# Substitutions in a minibinder directed at LptC

The site on LptC, the periplasmic protein of the LPS export ABC transporter, posed a mixed chemical problem. Its strands and loops placed acidic and other polar groups beside aromatic and aliphatic side chains, so a binder had to cover nonpolar surface without leaving buried polar groups unpaired.

Target sequence: MQLEGSSFLDSLRTLPRADSTLIKPLMTGVAEFDSATVYYRYRTFALGPNRAEVIAAITDFDGITGKLQLLLFTPDNRWITNANLASYFDGHGATQDYTSVQLTPTTFHQQSSTEELIEKPGRKAGQDPEWLVGTTTAHYLLQFDNNRFIKKQLDSTYVITPYKK

Starting 81-residue minibinder: MFRRKPNPVVQEVFRAKDLEEFKDLLAKYQGELTADQVIFAINMIQNQFGSKEEVARIVDEVFSKTDPEKLKEIKRKLGLV

Folding the sequences together gives this model.
Amino acid sequence: MQLEGSSFLDSLRTLPRADSTLIKPLMTGVAEFDSATVYYRYRTFALGPNRAEVIAAITDFDGITGKLQLLLFTPDNRWITNANLASYFDGHGATQDYTSVQLTPTTFHQQSSTEELIEKPGRKAGQDPEWLVGTTTAHYLLQFDNNRFIKKQLDSTYVITPYKK
Amino acid sequence: MFRRKPNPVVQEVFRAKDLEEFKDLLAKYQGELTADQVIFAINMIQNQFGSKEEVARIVDEVFSKTDPEKLKEIKRKLGLV
Repeated sequence: MQLEGSSFLDSLRTLPRADSTLIKPLMTGVAEFDSATVYYRYRTFALGPNRAEVIAAITDFDGITGKLQLLLFTPDNRWITNANLASYFDGHGATQDYTSVQLTPTTFHQQSSTEELIEKPGRKAGQDPEWLVGTTTAHYLLQFDNNRFIKKQLDSTYVITPYKK
Repeated sequence: MFRRKPNPVVQEVFRAKDLEEFKDLLAKYQGELTADQVIFAINMIQNQFGSKEEVARIVDEVFSKTDPEKLKEIKRKLGLV
């Protein structure tokens, strides 16, 4: 599962709204004044004997944020736990793209790709900053076991490239 | 891509290597960060380091005594994360 940048987030806004009962596990009791985040029903699938409900959450604060969050329920609709399956952020000279691919009924491979603007060293007084792009790519295994999700980092790489406006 | 100008303070915070460094940087810069900037930094690191509960505890520890109004706004919005 992935969020394919801001244009894909617009397509998610056409989905049915998630009702308050469904999203209750994500709420902390004081979120009633946050009109900037809207929840949509994205997908439903089985995760072993349990039902996974994937909710799209779209926030437009100081930057744009989208998340695909999994809520896990027993067959009799009791909430078990939750996990983040995808996210997209863009703000403050950084972007992040976080994705998941299901490997087995209870496991996911996850990838994070974070790009950030880095000031090139050696700027003299009075000069405008020159920018590079630092890209961190990390891989994780997300596993459901014993009624919880466990995440383990597999590897991480970092690359610096020229910034092109 | 890169919708906003780099903010050096926000960048330093989300470049934290672990949750302990994240907490220390939040404490160091709490007067220079808006609630929205704190939330952005949380979103940047959350998939790497910790649970939502662990990050919420750190935010409580940093802001509860020094800026309770900012803490209230962060907790209200963080519940959506």

All structures and effects on binding were computed rather than measured, and may be mistaken. Each design was made from, and compared with, the best design so far.

1. Phe2→Arg in the binder's N-terminal loop and Gln48→Arg in helix 3 were together expected to enhance affinity. Phe2 had lain against target residues including Ala94, Leu117 and Tyr163, whereas Arg2 only grazed target Asp90. Position 48 stayed marginal, near target Tyr140. Elsewhere, binder Met1 reached target Leu117, Arg4 formed a salt bridge with target Asp60, and Pro6 settled against target His92. This rearrangement may have offset the lost packing, but neither substitution could be credited alone. Both were carried forward.

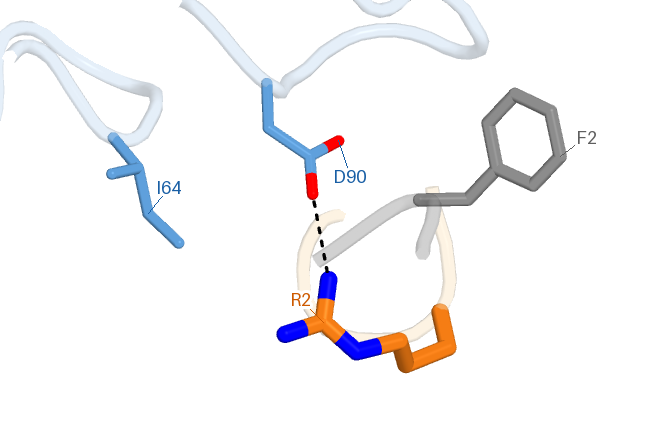
Phe2→Arg near target Ile64 and Asp90, with the old side chain gray, the new one orange and target residues blue. Dashes in these pictures mark polar contacts in a single prediction; only those that persist from model to model count as bonds in the text.

2. Met1→Arg, at the binder's N-terminus, was expected to reduce affinity. Methionine had touched target Ala94 and Leu117 and hydrogen-bonded through its backbone to target Asp90. Arginine found no lasting partner and the pose shifted, suggesting that a charged group could not replace that nonpolar contact in this version of the loop. Met1 was kept.

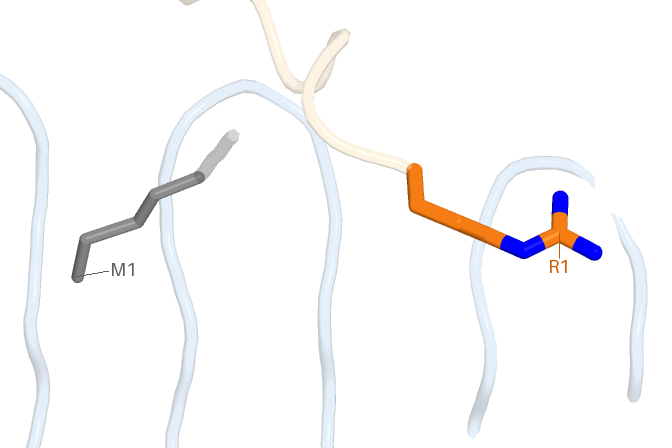
Met1→Arg, with no target residue close enough to be drawn.

3. Thr66→Ser in helix 4 lowered the expected affinity and was dropped. Neither residue made sustained contact with the target. Binder Met1 lost its packing against target Leu117, but the contacts did not explain why removing a distant methyl group mattered.

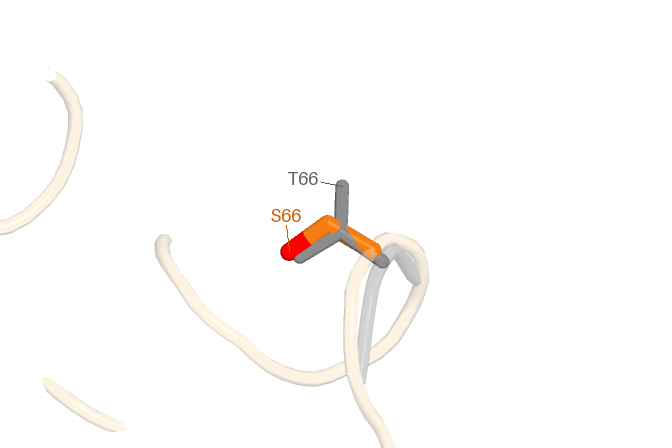
Thr66→Ser, with no target residue within drawing distance.

4. Met1→Arg with Gln30→Ala in helix 2 was expected to reduce affinity greatly. Arg1 merely brushed target Thr95, giving up the methionine's contacts, and binder Pro6 and Asn7 lost theirs with target His92. Position 30 lay outside the interface before and after, so any contribution from it was presumably indirect. Neither substitution was kept.

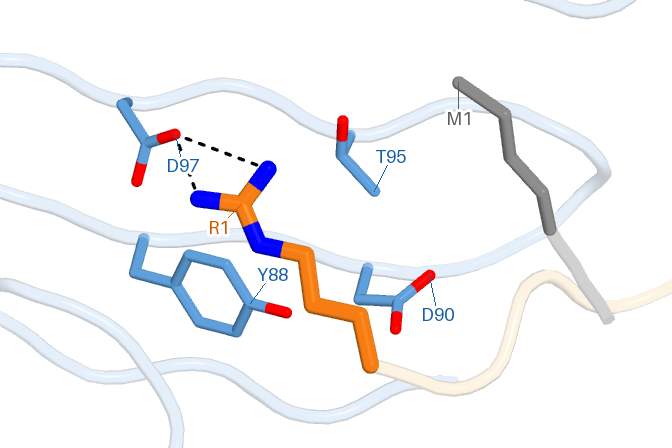
Met1→Arg beside target Tyr88, Asp90, Thr95 and Asp97.

5. Arg2→Met in the loop and Arg15→Trp in helix 1 brought a large reduction in expected affinity and were discarded. Binder Arg15 had formed a salt bridge with target Glu116 and a hydrogen bond to the backbone of target Leu117. Tryptophan could not supply that charge, a plausible cause, but the complex was too uncertain for new contacts to be assigned.

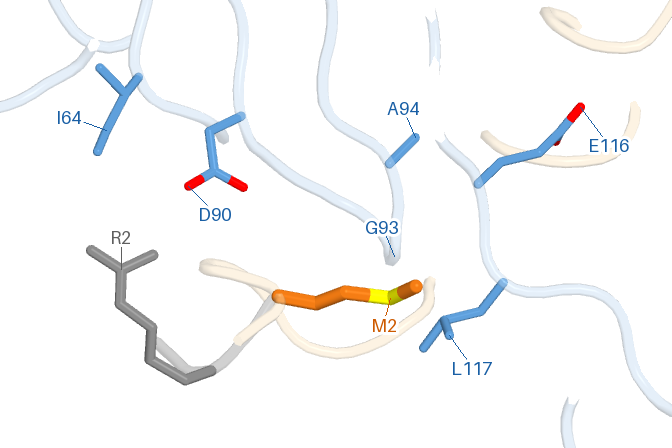
Arg2→Met laid onto the earlier pose, with target Ile64, Asp90, Ala94, Glu116 and Leu117.

6. Gly79→Arg in helix 5 was expected to enhance affinity. Glycine had scarcely reached target Leu26 and Met27, whereas arginine lay against target Gly29 and Val30 and hydrogen-bonded to the Gly29 backbone. Nearby, binder Leu80 gained a backbone hydrogen bond to target Tyr39, and Val81 packed against target Phe61 and Lys67. The long side chain probably helped seat the C-terminal end, and replacing glycine may also have steadied the helix. Arg79 was carried forward.

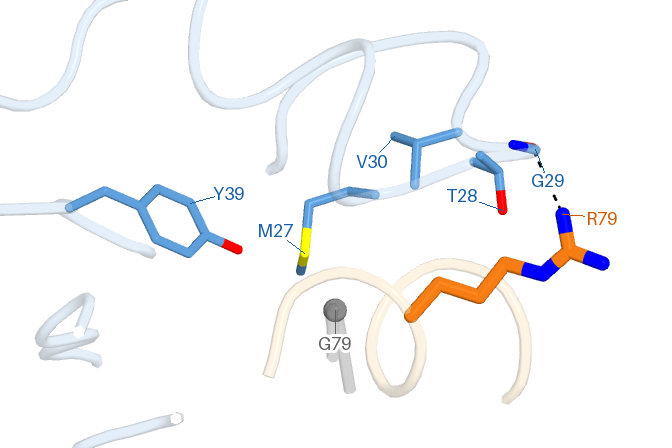
Gly79→Arg with target Met27, Thr28, Gly29, Val30 and Tyr39.

7. Asn47→Met in helix 3 and Lys52→Arg in helix 4 were expected to reduce affinity sharply. Binder Asn47 had hydrogen-bonded to target Asn84, Ser87 and Gln96. Methionine packed into the same region, reaching target Phe89 and Tyr98, but without those side-chain bonds, which probably left polar groups poorly satisfied. Arg52 made only glancing contacts, and its share was unresolved. The pair was rejected.

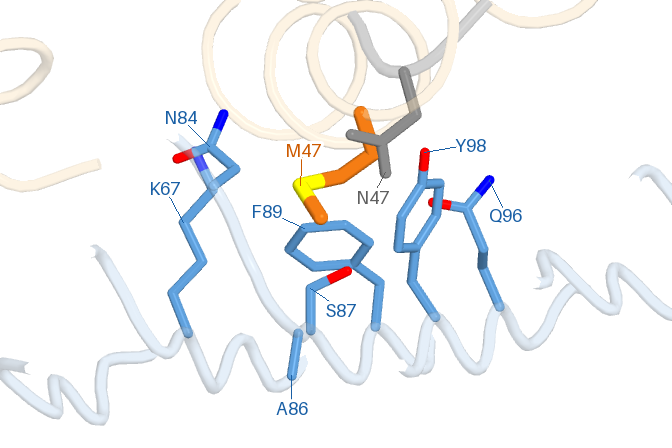
Asn47→Met among target Asn84, Ser87, Phe89, Gln96 and Tyr98.

8. With Asn43→Ala and Arg48→Asn, both in helix 3, expected affinity fell steeply. Ala43 still touched target Phe89 but lost the hydrogen bond to target Lys67, and binder Arg4 lost its salt bridges to target Asp60 and Asp62. A new hydrogen bond from Asn48 to target Tyr140 apparently did not compensate, and neither substitution was retained.

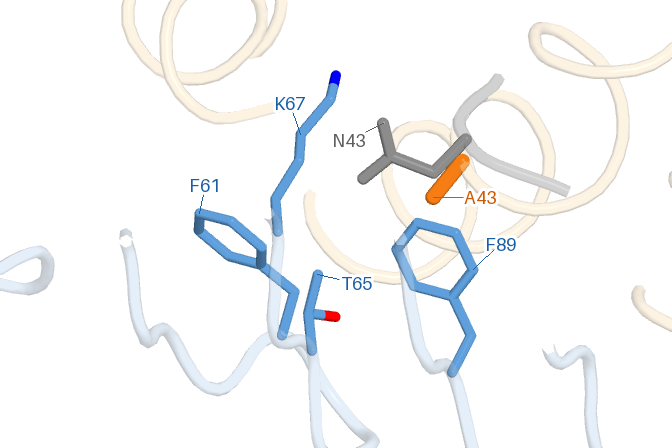
Asn43→Ala with target Phe61, Thr65, Lys67 and Phe89.

9. Arg48→Glu in helix 3 and Lys77→Glu in helix 5 were expected to reduce affinity greatly. Arg48 had skimmed target Tyr140, and Lys77 had rested on target Phe61. The new design could not be placed reliably and was set aside. Reversing these charges may have been unfavorable against a site rich in carboxylates.

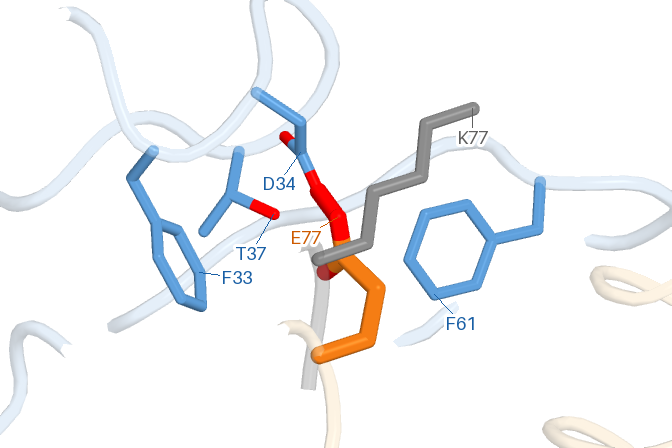
Lys77→Glu near target Phe33, Asp34, Thr37 and Phe61.

10. Met1→Phe and Asn7→Asp, both in the N-terminal loop, gave a much lower expected affinity. Met1 by then only grazed target Tyr163, while Phe1 packed broadly against target residues including Ala94, Thr95 and Leu117. Asp7 kept the backbone hydrogen bond to target His92, although binder Gln37 lost its bond to target Asp62. The contacts did not readily explain so large a decline, and the pair was dropped.

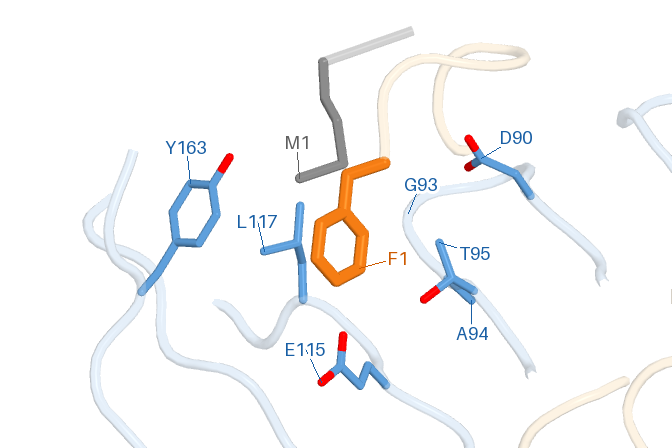
Met1→Phe with target Asp90, Ala94, Thr95, Leu117 and Tyr163.

11. Val10→Asn in helix 1 together with Arg79→Tyr in helix 5 was expected to reduce affinity severely. Val10 had packed against target His92, and Arg79 had engaged target Gly29 and Val30. No dependable binding geometry emerged. Losing either the nonpolar contact or the arginine's hydrogen bond could have contributed, and both earlier residues stayed.

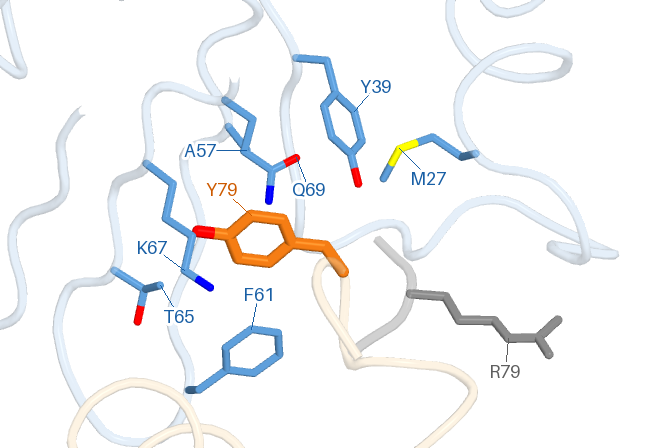
Arg79→Tyr laid onto the earlier pose, with target Met27, Tyr39, Phe61, Lys67 and Gln69.

12. For Arg4→Thr in the loop and Asn47→Glu in helix 3, a large reduction in affinity was expected. Thr4 touched target Gly91 in place of the salt bridges to target Asp60 and Asp62. Glu47 paired with target Lys151 but lost the asparagine's hydrogen bonds. As in design 7, this suggested a need at position 47 for a side chain that both donates and accepts, although neither design isolated it. Neither substitution was kept.

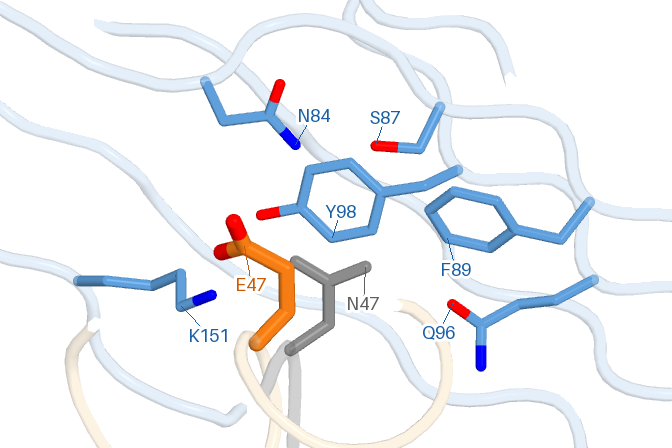
Asn47→Glu among target Asn84, Ser87, Gln96, Tyr98 and Lys151.

13. Arg2→Met in the loop and Asp36→Thr in helix 3 were expected to reduce affinity substantially. Arg2 had by this stage formed a salt bridge with target Asp90, which methionine hardly touched, and binder Arg4 also lost its bridge to target Asp60. Thr36 remained against target Phe61 and added contact with target Asp62. The lost charge pairing may have outweighed this packing, and the design was discarded.

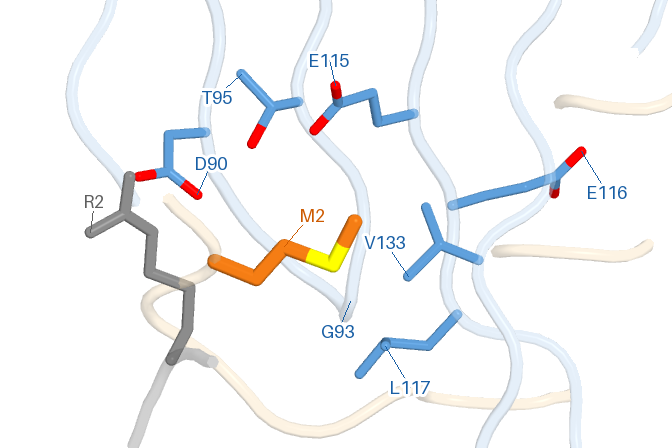
Arg2→Met near target Asp90, Thr95, Glu115, Glu116 and Leu117.

14. Arg15→Pro in helix 1 and Phe40→Leu in helix 3 cut the expected affinity sharply and were rejected. Arg15 had paired with target Glu116, and Phe40 had covered target Gly63, Asp90, Gly91 and His92. Proline removed the charge and may have distorted the helix, while leucine offered no flat ring for that glycine-rich surface. The new pose was too uncertain to support either explanation.

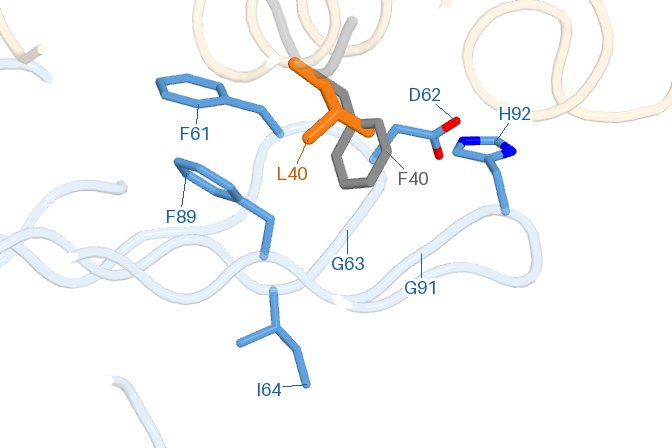
Phe40→Leu laid onto the earlier pose, with target Phe61, Gly63, Phe89, Gly91 and His92.

15. Met1→Arg and Arg2→Phe, at the start of the binder, were expected to enhance affinity. Where Met1 had been nearly free, Arg1 lay against target Thr95 and formed a salt bridge with target Glu115. Phe2 exchanged the salt bridge to target Asp90 for a backbone hydrogen bond and packed against target residues including Ala94, Leu117 and Tyr163, although binder Arg4 let go of target Asp62. The ring may have positioned Arg1, which had found no steady partner beside Arg2 in designs 2 and 4. Both substitutions were carried forward.

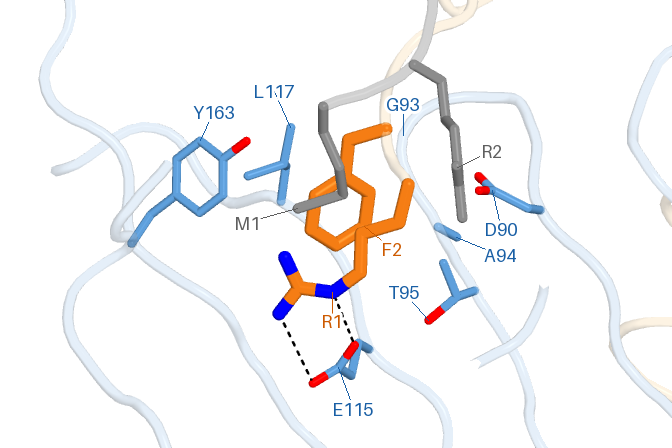
Met1→Arg and Arg2→Phe with target Asp90, Ala94, Thr95, Glu115, Leu117 and Tyr163.

16. Arg4→Ser in the loop and Arg15→Tyr in helix 1 were expected to reduce affinity greatly. Ser4 hydrogen-bonded to the target backbone at His92 and Gly93, and Tyr15 to target Glu116, but the salt bridges to target Asp60 and Glu116 were gone. Neutral hydrogen bonds appeared to be poor replacements for these charge pairs, and both arginines were retained.

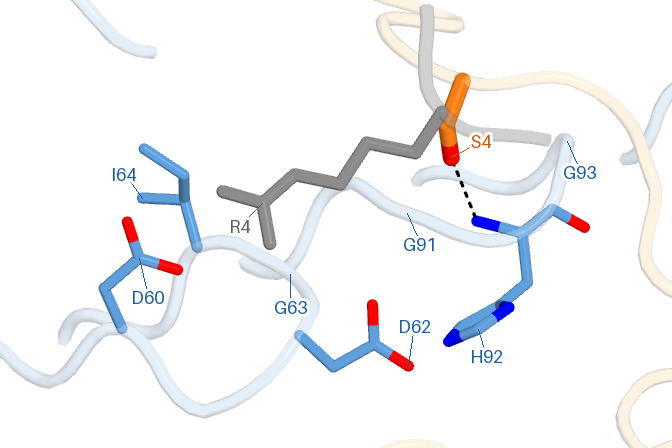
Arg4→Ser near target Asp60, Asp62, Gly63, His92 and Gly93.

Design 15 was the best overall, with a far higher predicted affinity than the start and a confidently modelled interface. Its net substitutions were Met1→Arg, Gln48→Arg and Gly79→Arg, since Phe2 had been restored.

Final sequence: RFRRKPNPVVQEVFRAKDLEEFKDLLAKYQGELTADQVIFAINMIQNRFGSKEEVARIVDEVFSKTDPEKLKEIKRKLRLV

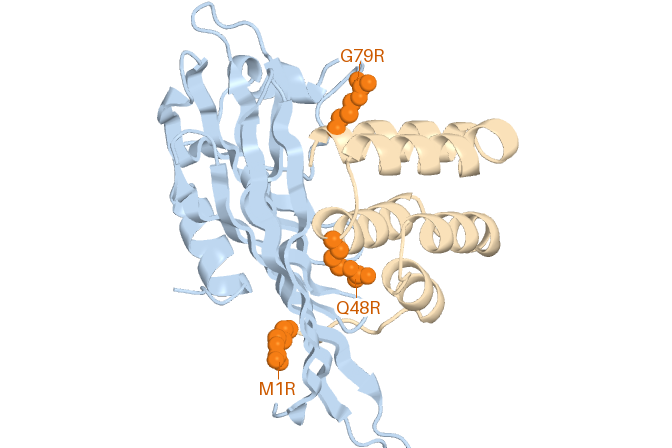
The final complex, with the target pale blue, the binder pale orange and side chains that differ from the start as orange spheres.

The predictions favored a binder whose helix 3 presented an aromatic ring at position 40 to the target surface around Gly91, and amides at 43 and 47 to target Lys67 and the Asn84, Ser87 and Gln96 cluster. Around this center, they favored arginines at 1, 4 and 15 facing target Glu115, Asp60 and Glu116, with Phe2 accompanying Arg1 and a nonpolar residue at 10 against target His92. Arginine at 79, reaching the target backbone around Thr28 and Gly29, gave the only gain traced to a single substitution; the other preferences were inferred mostly from pairs. The predictions disfavored Arg1 beside Arg2, added acidic residues, proline at 15, and trading the amide hydrogen bonds or the salt bridges of Arg4 and Arg15 for other contacts.